Designing an antibody against GcvH

A lone lysine stood out on the target, set in a loop within a site otherwise rich in acidic side chains. The target was the glycine cleavage system protein GcvH from a Lentisphaerota bacterium, and the binder was an antibody Fv. Every structure and outcome here was computed, with binding judged from modelled complexes and never measured.

Target sequence: MKYYTEDHVWVEIRGDEATIGISQYAVDELGDIEYIELPLEDEDIIVGDDIGLLESNKDSISIYAPLSGTITAVNEELESEPTLISDAPEEKGWICKISNIDDSELDDMMNETSYKKFLRTLNKKAKR

Starting design: VH: DVQLQESGPGLVKPSQSLSLTCSVTGYSVKEYAQVNWIRQFPGNKLEWMGYINDRGRAPYNPSLKNRVSITRDTSKNQFFLKLNSVTAEDTARYYCTRRGIRIEYWGQGTLVTVSA VL: DIVMTQSQKFMSTSVGDRVSITCKASQNIKRSVAWYQQKPGQSPKLLIYSSSNRSTGVPDRFTGSGSGTDFTLTINNMKSEDLADYFCQQRSRSILTFGAGTKLELK

Numbering runs sequentially along each chain. Binder residues are labelled heavy or light, and unlabelled ones, like that lysine, K58, belong to the target. Each mutant was made from, and compared with, the best design so far, called the template.

Mutant 1. Predicted binding after heavy Y51N and heavy I101F: sharply reduced. Heavy Y51, in CDR-H2, had hydrogen-bonded to D50, while heavy I101, in CDR-H3, had nestled against Y35, I36, E37, L53 and E55. No reliable pose emerged. Asparagine may have been too short, or phenylalanine too bulky.

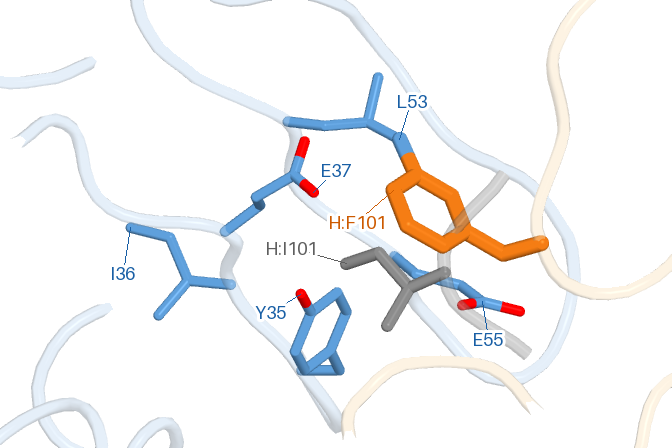
Heavy I101F near Y35, I36, E37, L53 and E55, with the old side chain gray, the new one orange and target residues blue. These views use one predicted model apiece and draw its polar contacts as dashes; the discussion ignores those that don't recur across predictions.

Mutant 2. With light Y49F and light R91L present, the modelled hold on the target stayed about the same, and the template stood. Phenylalanine at this framework position still leaned on Y35. Leucine in CDR-L3 gave up a salt bridge to E37, while hydrogen bonds shifted elsewhere. Neither the hydroxyl nor that bridge seemed essential.

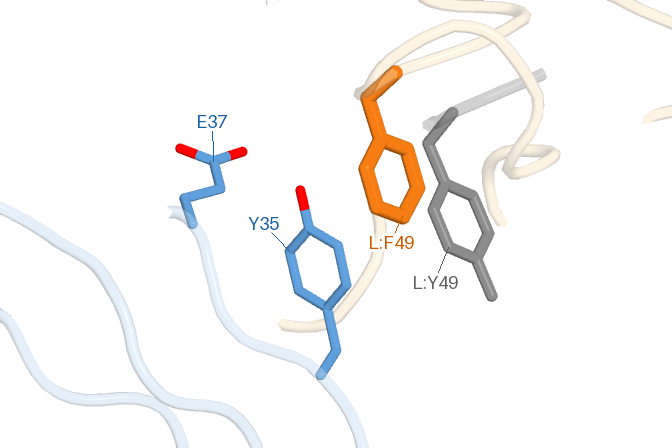
Light Y49F beside Y35 and E37.

Mutant 3. Basically, heavy Y51D and light R91Q pushed predicted binding far downward. The links to D50 and E37 vanished, and the antibody docked differently, with the glutamine grazing I46. Since light R91 had been replaceable before, I suspected the aspartate, which brought negative charge toward D50.

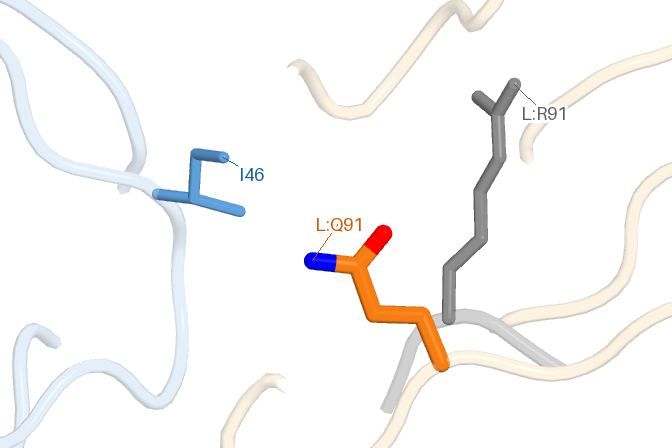
Light R91Q near I46, with the old binder overlaid on the new pose.

Mutant 4. In silico, the affinity of the heavy E31N, heavy A33Y mutant was on par with the template, which stayed. Both CDR-H1 positions had only brushed the target around S60, and the new tyrosine merely skimmed S62 and Y64. Heavy Y32 gained packing and heavy Q34 replaced heavy Y51 in bonding to D50, for no net benefit.

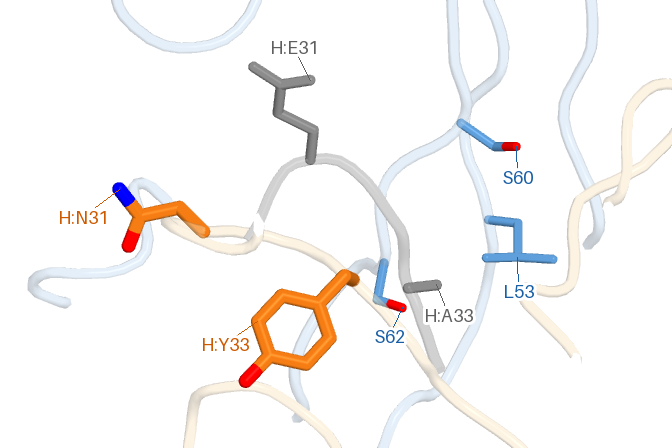
Heavy A33Y and E31N near L53, S60 and S62.

Mutant 5. In simulations, the mutant with heavy R55Y and heavy R57M bound far less favorably than the template. These CDR-H2 arginines had formed salt bridges to D7 and D49, respectively. No trustworthy pose remained, perhaps because removing both charges was too costly against so acidic a surface.

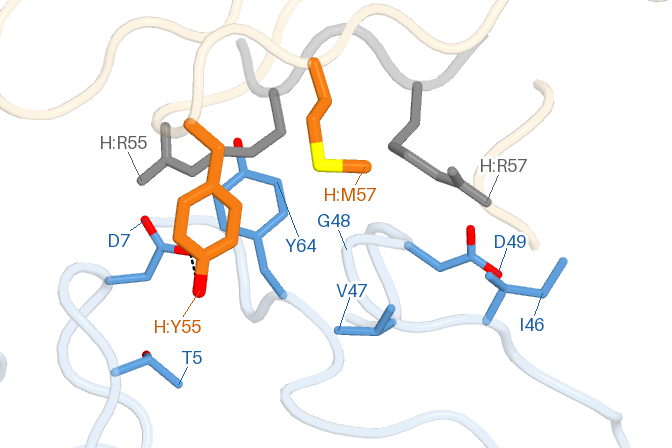
Heavy R55Y and R57M near D7, I46, G48, D49 and Y64.

Mutant 6. Next came heavy E31F and heavy R99E. Computed verdict: a large loss. Heavy E31 had hardly met S60, but heavy R99, in CDR-H3, had paired with E37. The model found no dependable pose. Charge repulsion was the likelier cause, although the added ring could have contributed.

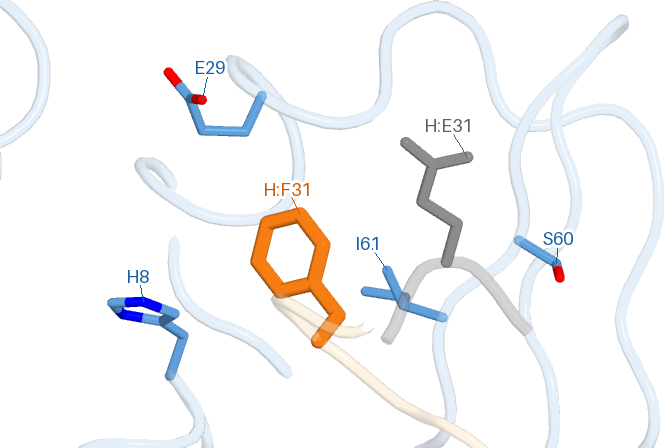
Heavy E31F, overlaid on the earlier pose, near H8, E29, S60 and I61.

Mutant 7. Predicted binding after heavy N53K and light S92F: much weaker. Heavy N53, in CDR-H2, had hydrogen-bonded to D50 and the G48 backbone and rested against Y64. Light S92, in CDR-L3, had just grazed L40. No convincing complex formed, so either larger side chain may have crowded the interface, however suitable lysine's charge looked.

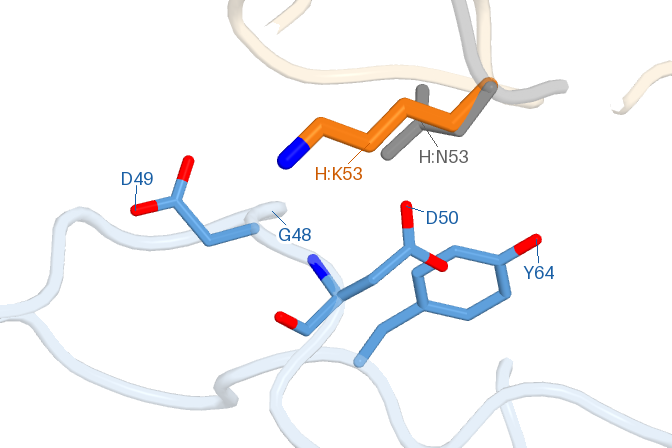
Heavy N53K, overlaid on the earlier pose, near G48, D49, D50 and Y64.

Mutant 8. Once heavy Y51A and heavy R57Y were present, the modelled hold loosened drastically, leaving no credible pose. Alanine could not supply the hydrogen bond to D50, nor tyrosine the salt bridge to D49. Stripping both CDR-H2 links to these neighboring acids plausibly explained it.

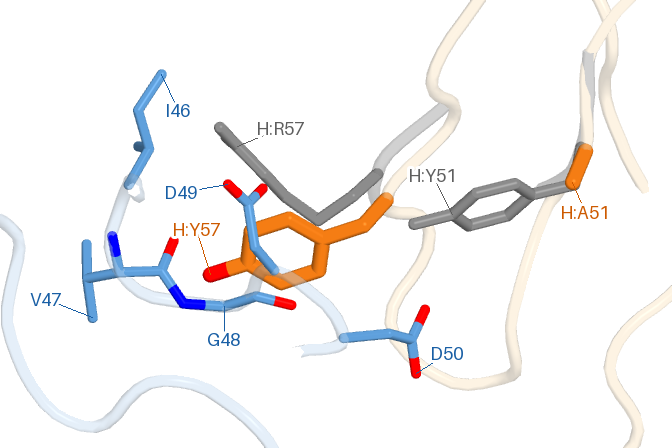
Heavy R57Y and Y51A, overlaid on the earlier pose, near I46, G48, D49 and D50.

Mutant 9. Basically, heavy D54E and heavy R102K pushed predicted binding upward, and this became the template. In CDR-H2, the longer glutamate kept the hydrogen bond to Y64 and also reached I61 and the S62 backbone. In CDR-H3, lysine retained the contacts with Y35 and E55 but lost arginine's bond to the N57 backbone, while neighboring heavy I103 settled against N57. Glutamate's reach may have helped, but the edits were never separated.

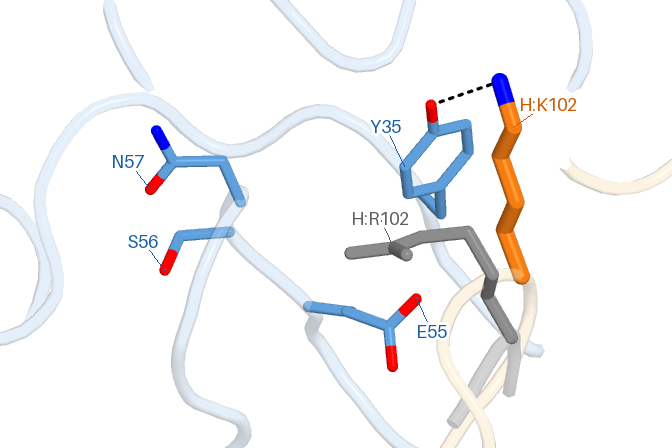
Heavy R102K beside Y35, E55, S56 and N57.

Mutant 10. In silico, affinity with heavy Y27F and light Y49P fell far below the new template. Heavy Y27, in CDR-H1, lost the hydroxyl that had bonded to D59, and proline abandoned the packing on Y35. The pose shifted. Either loss could have mattered, as could proline's constraint on the backbone.

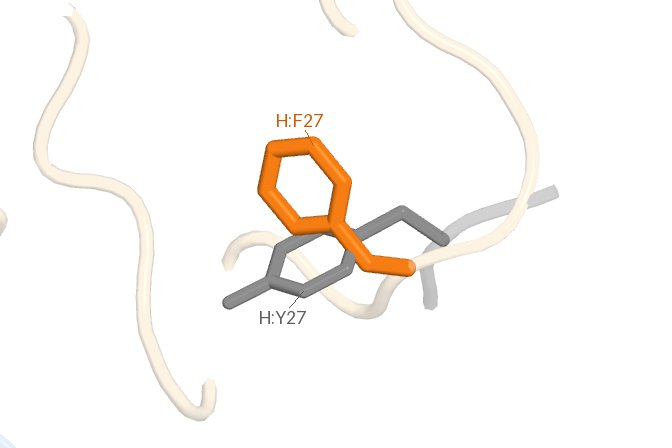
Heavy Y27F, with the old binder overlaid on the new pose and no target residue close enough to draw.

Mutant 11. In simulations, the heavy N53G, light R91K mutant bound much less favorably, with no reliable pose. In this template heavy N53 had hydrogen-bonded to Y64, and light R91 had lain against E37 in a salt bridge. Lysine preserved the charge, so I leaned toward blaming glycine, which removed a side chain and added flexibility.

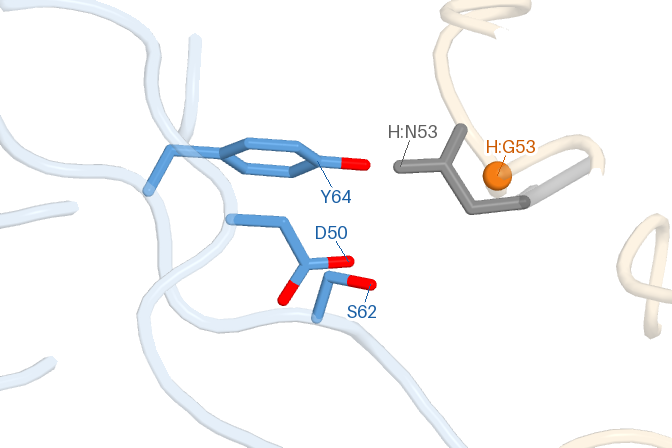
Heavy N53G, overlaid on the earlier pose, near D50, S62 and Y64.

Mutant 12. Then came heavy R55L and light K30D. Computed verdict: neutral, so the template stayed. Leucine lost the salt bridge to D7 but lay against D7 and Y64. Aspartate, in CDR-L1, lost the bridge to E76 but still met L40. Those bridges looked dispensable, perhaps because packing persisted.

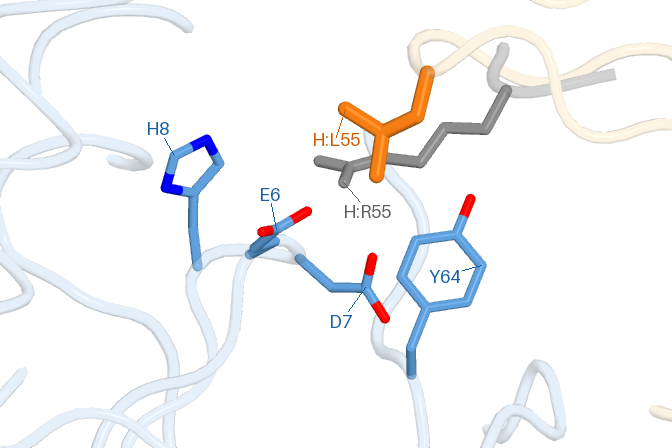
Heavy R55L near E6, D7, H8 and Y64.

Mutant 13. Predicted binding after heavy R98Y and light Y49D: greatly reduced, with no dependable pose. Heavy R98, in CDR-H3, had paired with E55 and hydrogen-bonded to the K58 backbone. Tyrosine lacked its charge, while aspartate put an acid where a ring had covered Y35. Both were plausible culprits.

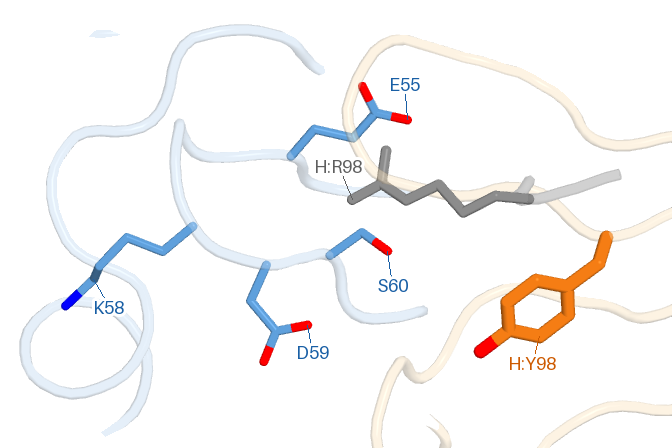
Heavy R98Y near E55, K58, D59 and S60.

Mutant 14. With heavy Y51F and light I29E present, the modelled hold loosened. Phenylalanine could not hydrogen-bond to D50, and the shifted pose cost contacts with S62 and Y64. Light position 29, in CDR-L1, only brushed L40 before and after. The missing hydroxyl probably mattered, though glutamate might have disturbed its own loop.

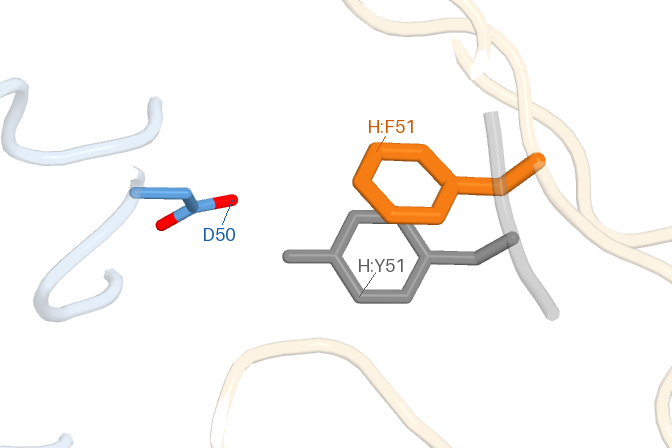
Heavy Y51F beside D50.

Mutant 15. Basically, light K30R and light S92A pushed predicted binding upward, and both entered the template. Lysine had touched L40 and paired with E76, whereas arginine left L40 and bridged to both E76 and E79. Alanine kept serine's packing on L40. Arginine's broad charged tip seemed suited to the helical acids, and alanine to a nonpolar neighbor, but neither was tested alone.

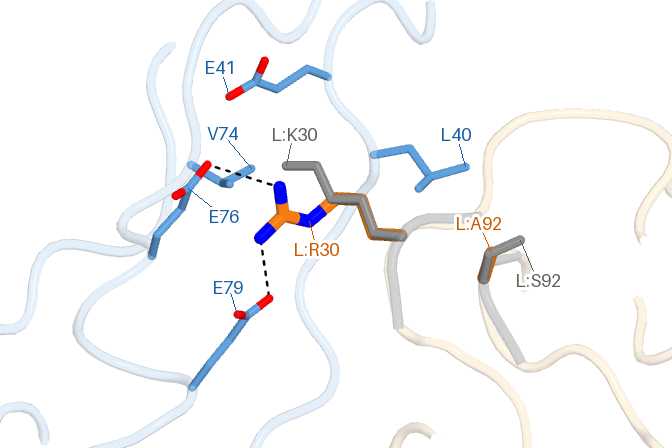
Light K30R and S92A near L40, E41, V74, E76 and E79.

Mutant 16. In silico, affinity with heavy G100L and light I95P declined steeply from that template. Leucine, like glycine, scarcely touched the target, but its CDR-H3 neighbors changed partners: heavy R99 traded D50 for E37, and heavy R98 let go of K58. Light position 95, in CDR-L3, made no lasting contact either way. Altered loop shapes offered a possible explanation.

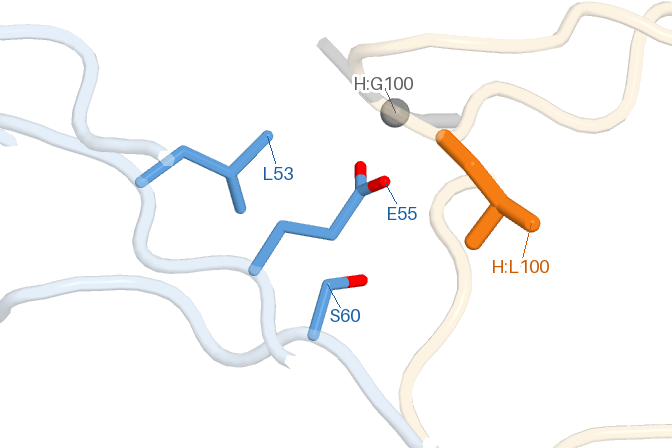
Heavy G100L near L53, E55 and S60.

Mutant 17. In simulations, the light S32N, light S51A mutant bound about as favorably as the template and was not kept. In CDR-L1, asparagine exchanged serine's hydrogen bond to E37 for one to the L38 backbone, apparently an even trade. Light position 51, in CDR-L2, stayed clear of the target, and heavy E54 lost its bond to Y64.

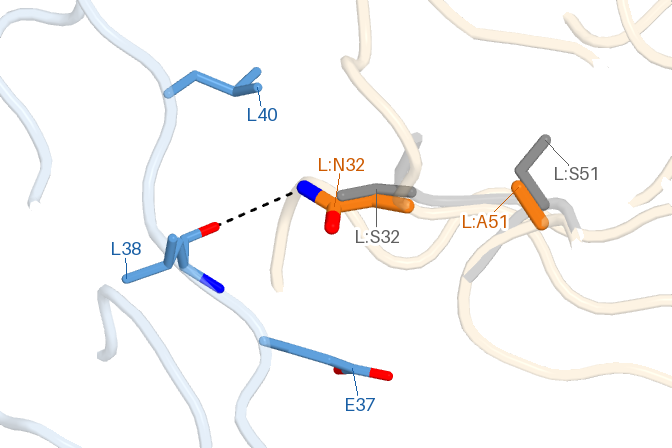
Light S32N and S51A near E37, L38 and L40.

The best design was mutant 15, carrying heavy D54E, heavy R102K, light K30R and light S92A. Its predicted binding was far better than the starting design's, and its interface was modelled with confidence.

Final design: VH: DVQLQESGPGLVKPSQSLSLTCSVTGYSVKEYAQVNWIRQFPGNKLEWMGYINERGRAPYNPSLKNRVSITRDTSKNQFFLKLNSVTAEDTARYYCTRRGIKIEYWGQGTLVTVSA VL: DIVMTQSQKFMSTSVGDRVSITCKASQNIRRSVAWYQQKPGQSPKLLIYSSSNRSTGVPDRFTGSGSGTDFTLTINNMKSEDLADYFCQQRARSILTFGAGTKLELK

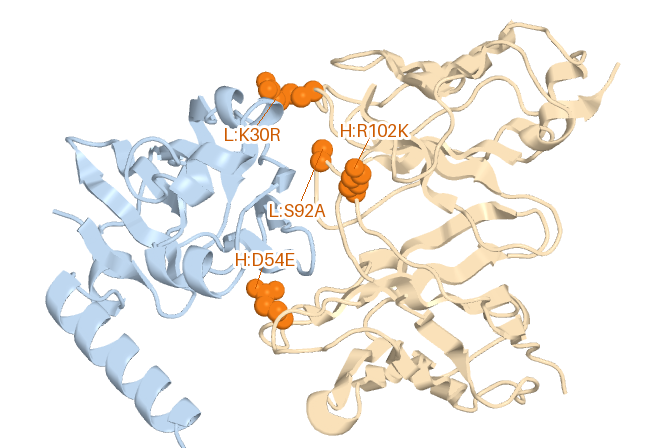
The final complex, with the target pale blue, the binder pale orange and side chains changed from the start as orange spheres.

What did this target want? With the caution that edits always came in pairs, the predictions favored positive charge facing its acids: heavy R98 at E55, heavy R99 at D50, heavy R57 at D7, and light R30 at E76 and E79. Around Y35 they favored isoleucine at heavy 101, lysine at heavy 102 and an aromatic ring at light 49. They also favored tyrosine hydroxyls at heavy 51 and 27, for D50 and D59, asparagine and glutamate at heavy 53 and 54 beside Y64, and a small residue at light 92 against L40.

Heavy 55 and light 30, 32 and 91 tolerated some substitutions. The predictions argued against removing the CDR-H2 arginines together, placing acids at heavy 51, heavy 99 or light 49, adding bulk at heavy 100 or 101, and introducing proline at light 49 or 95.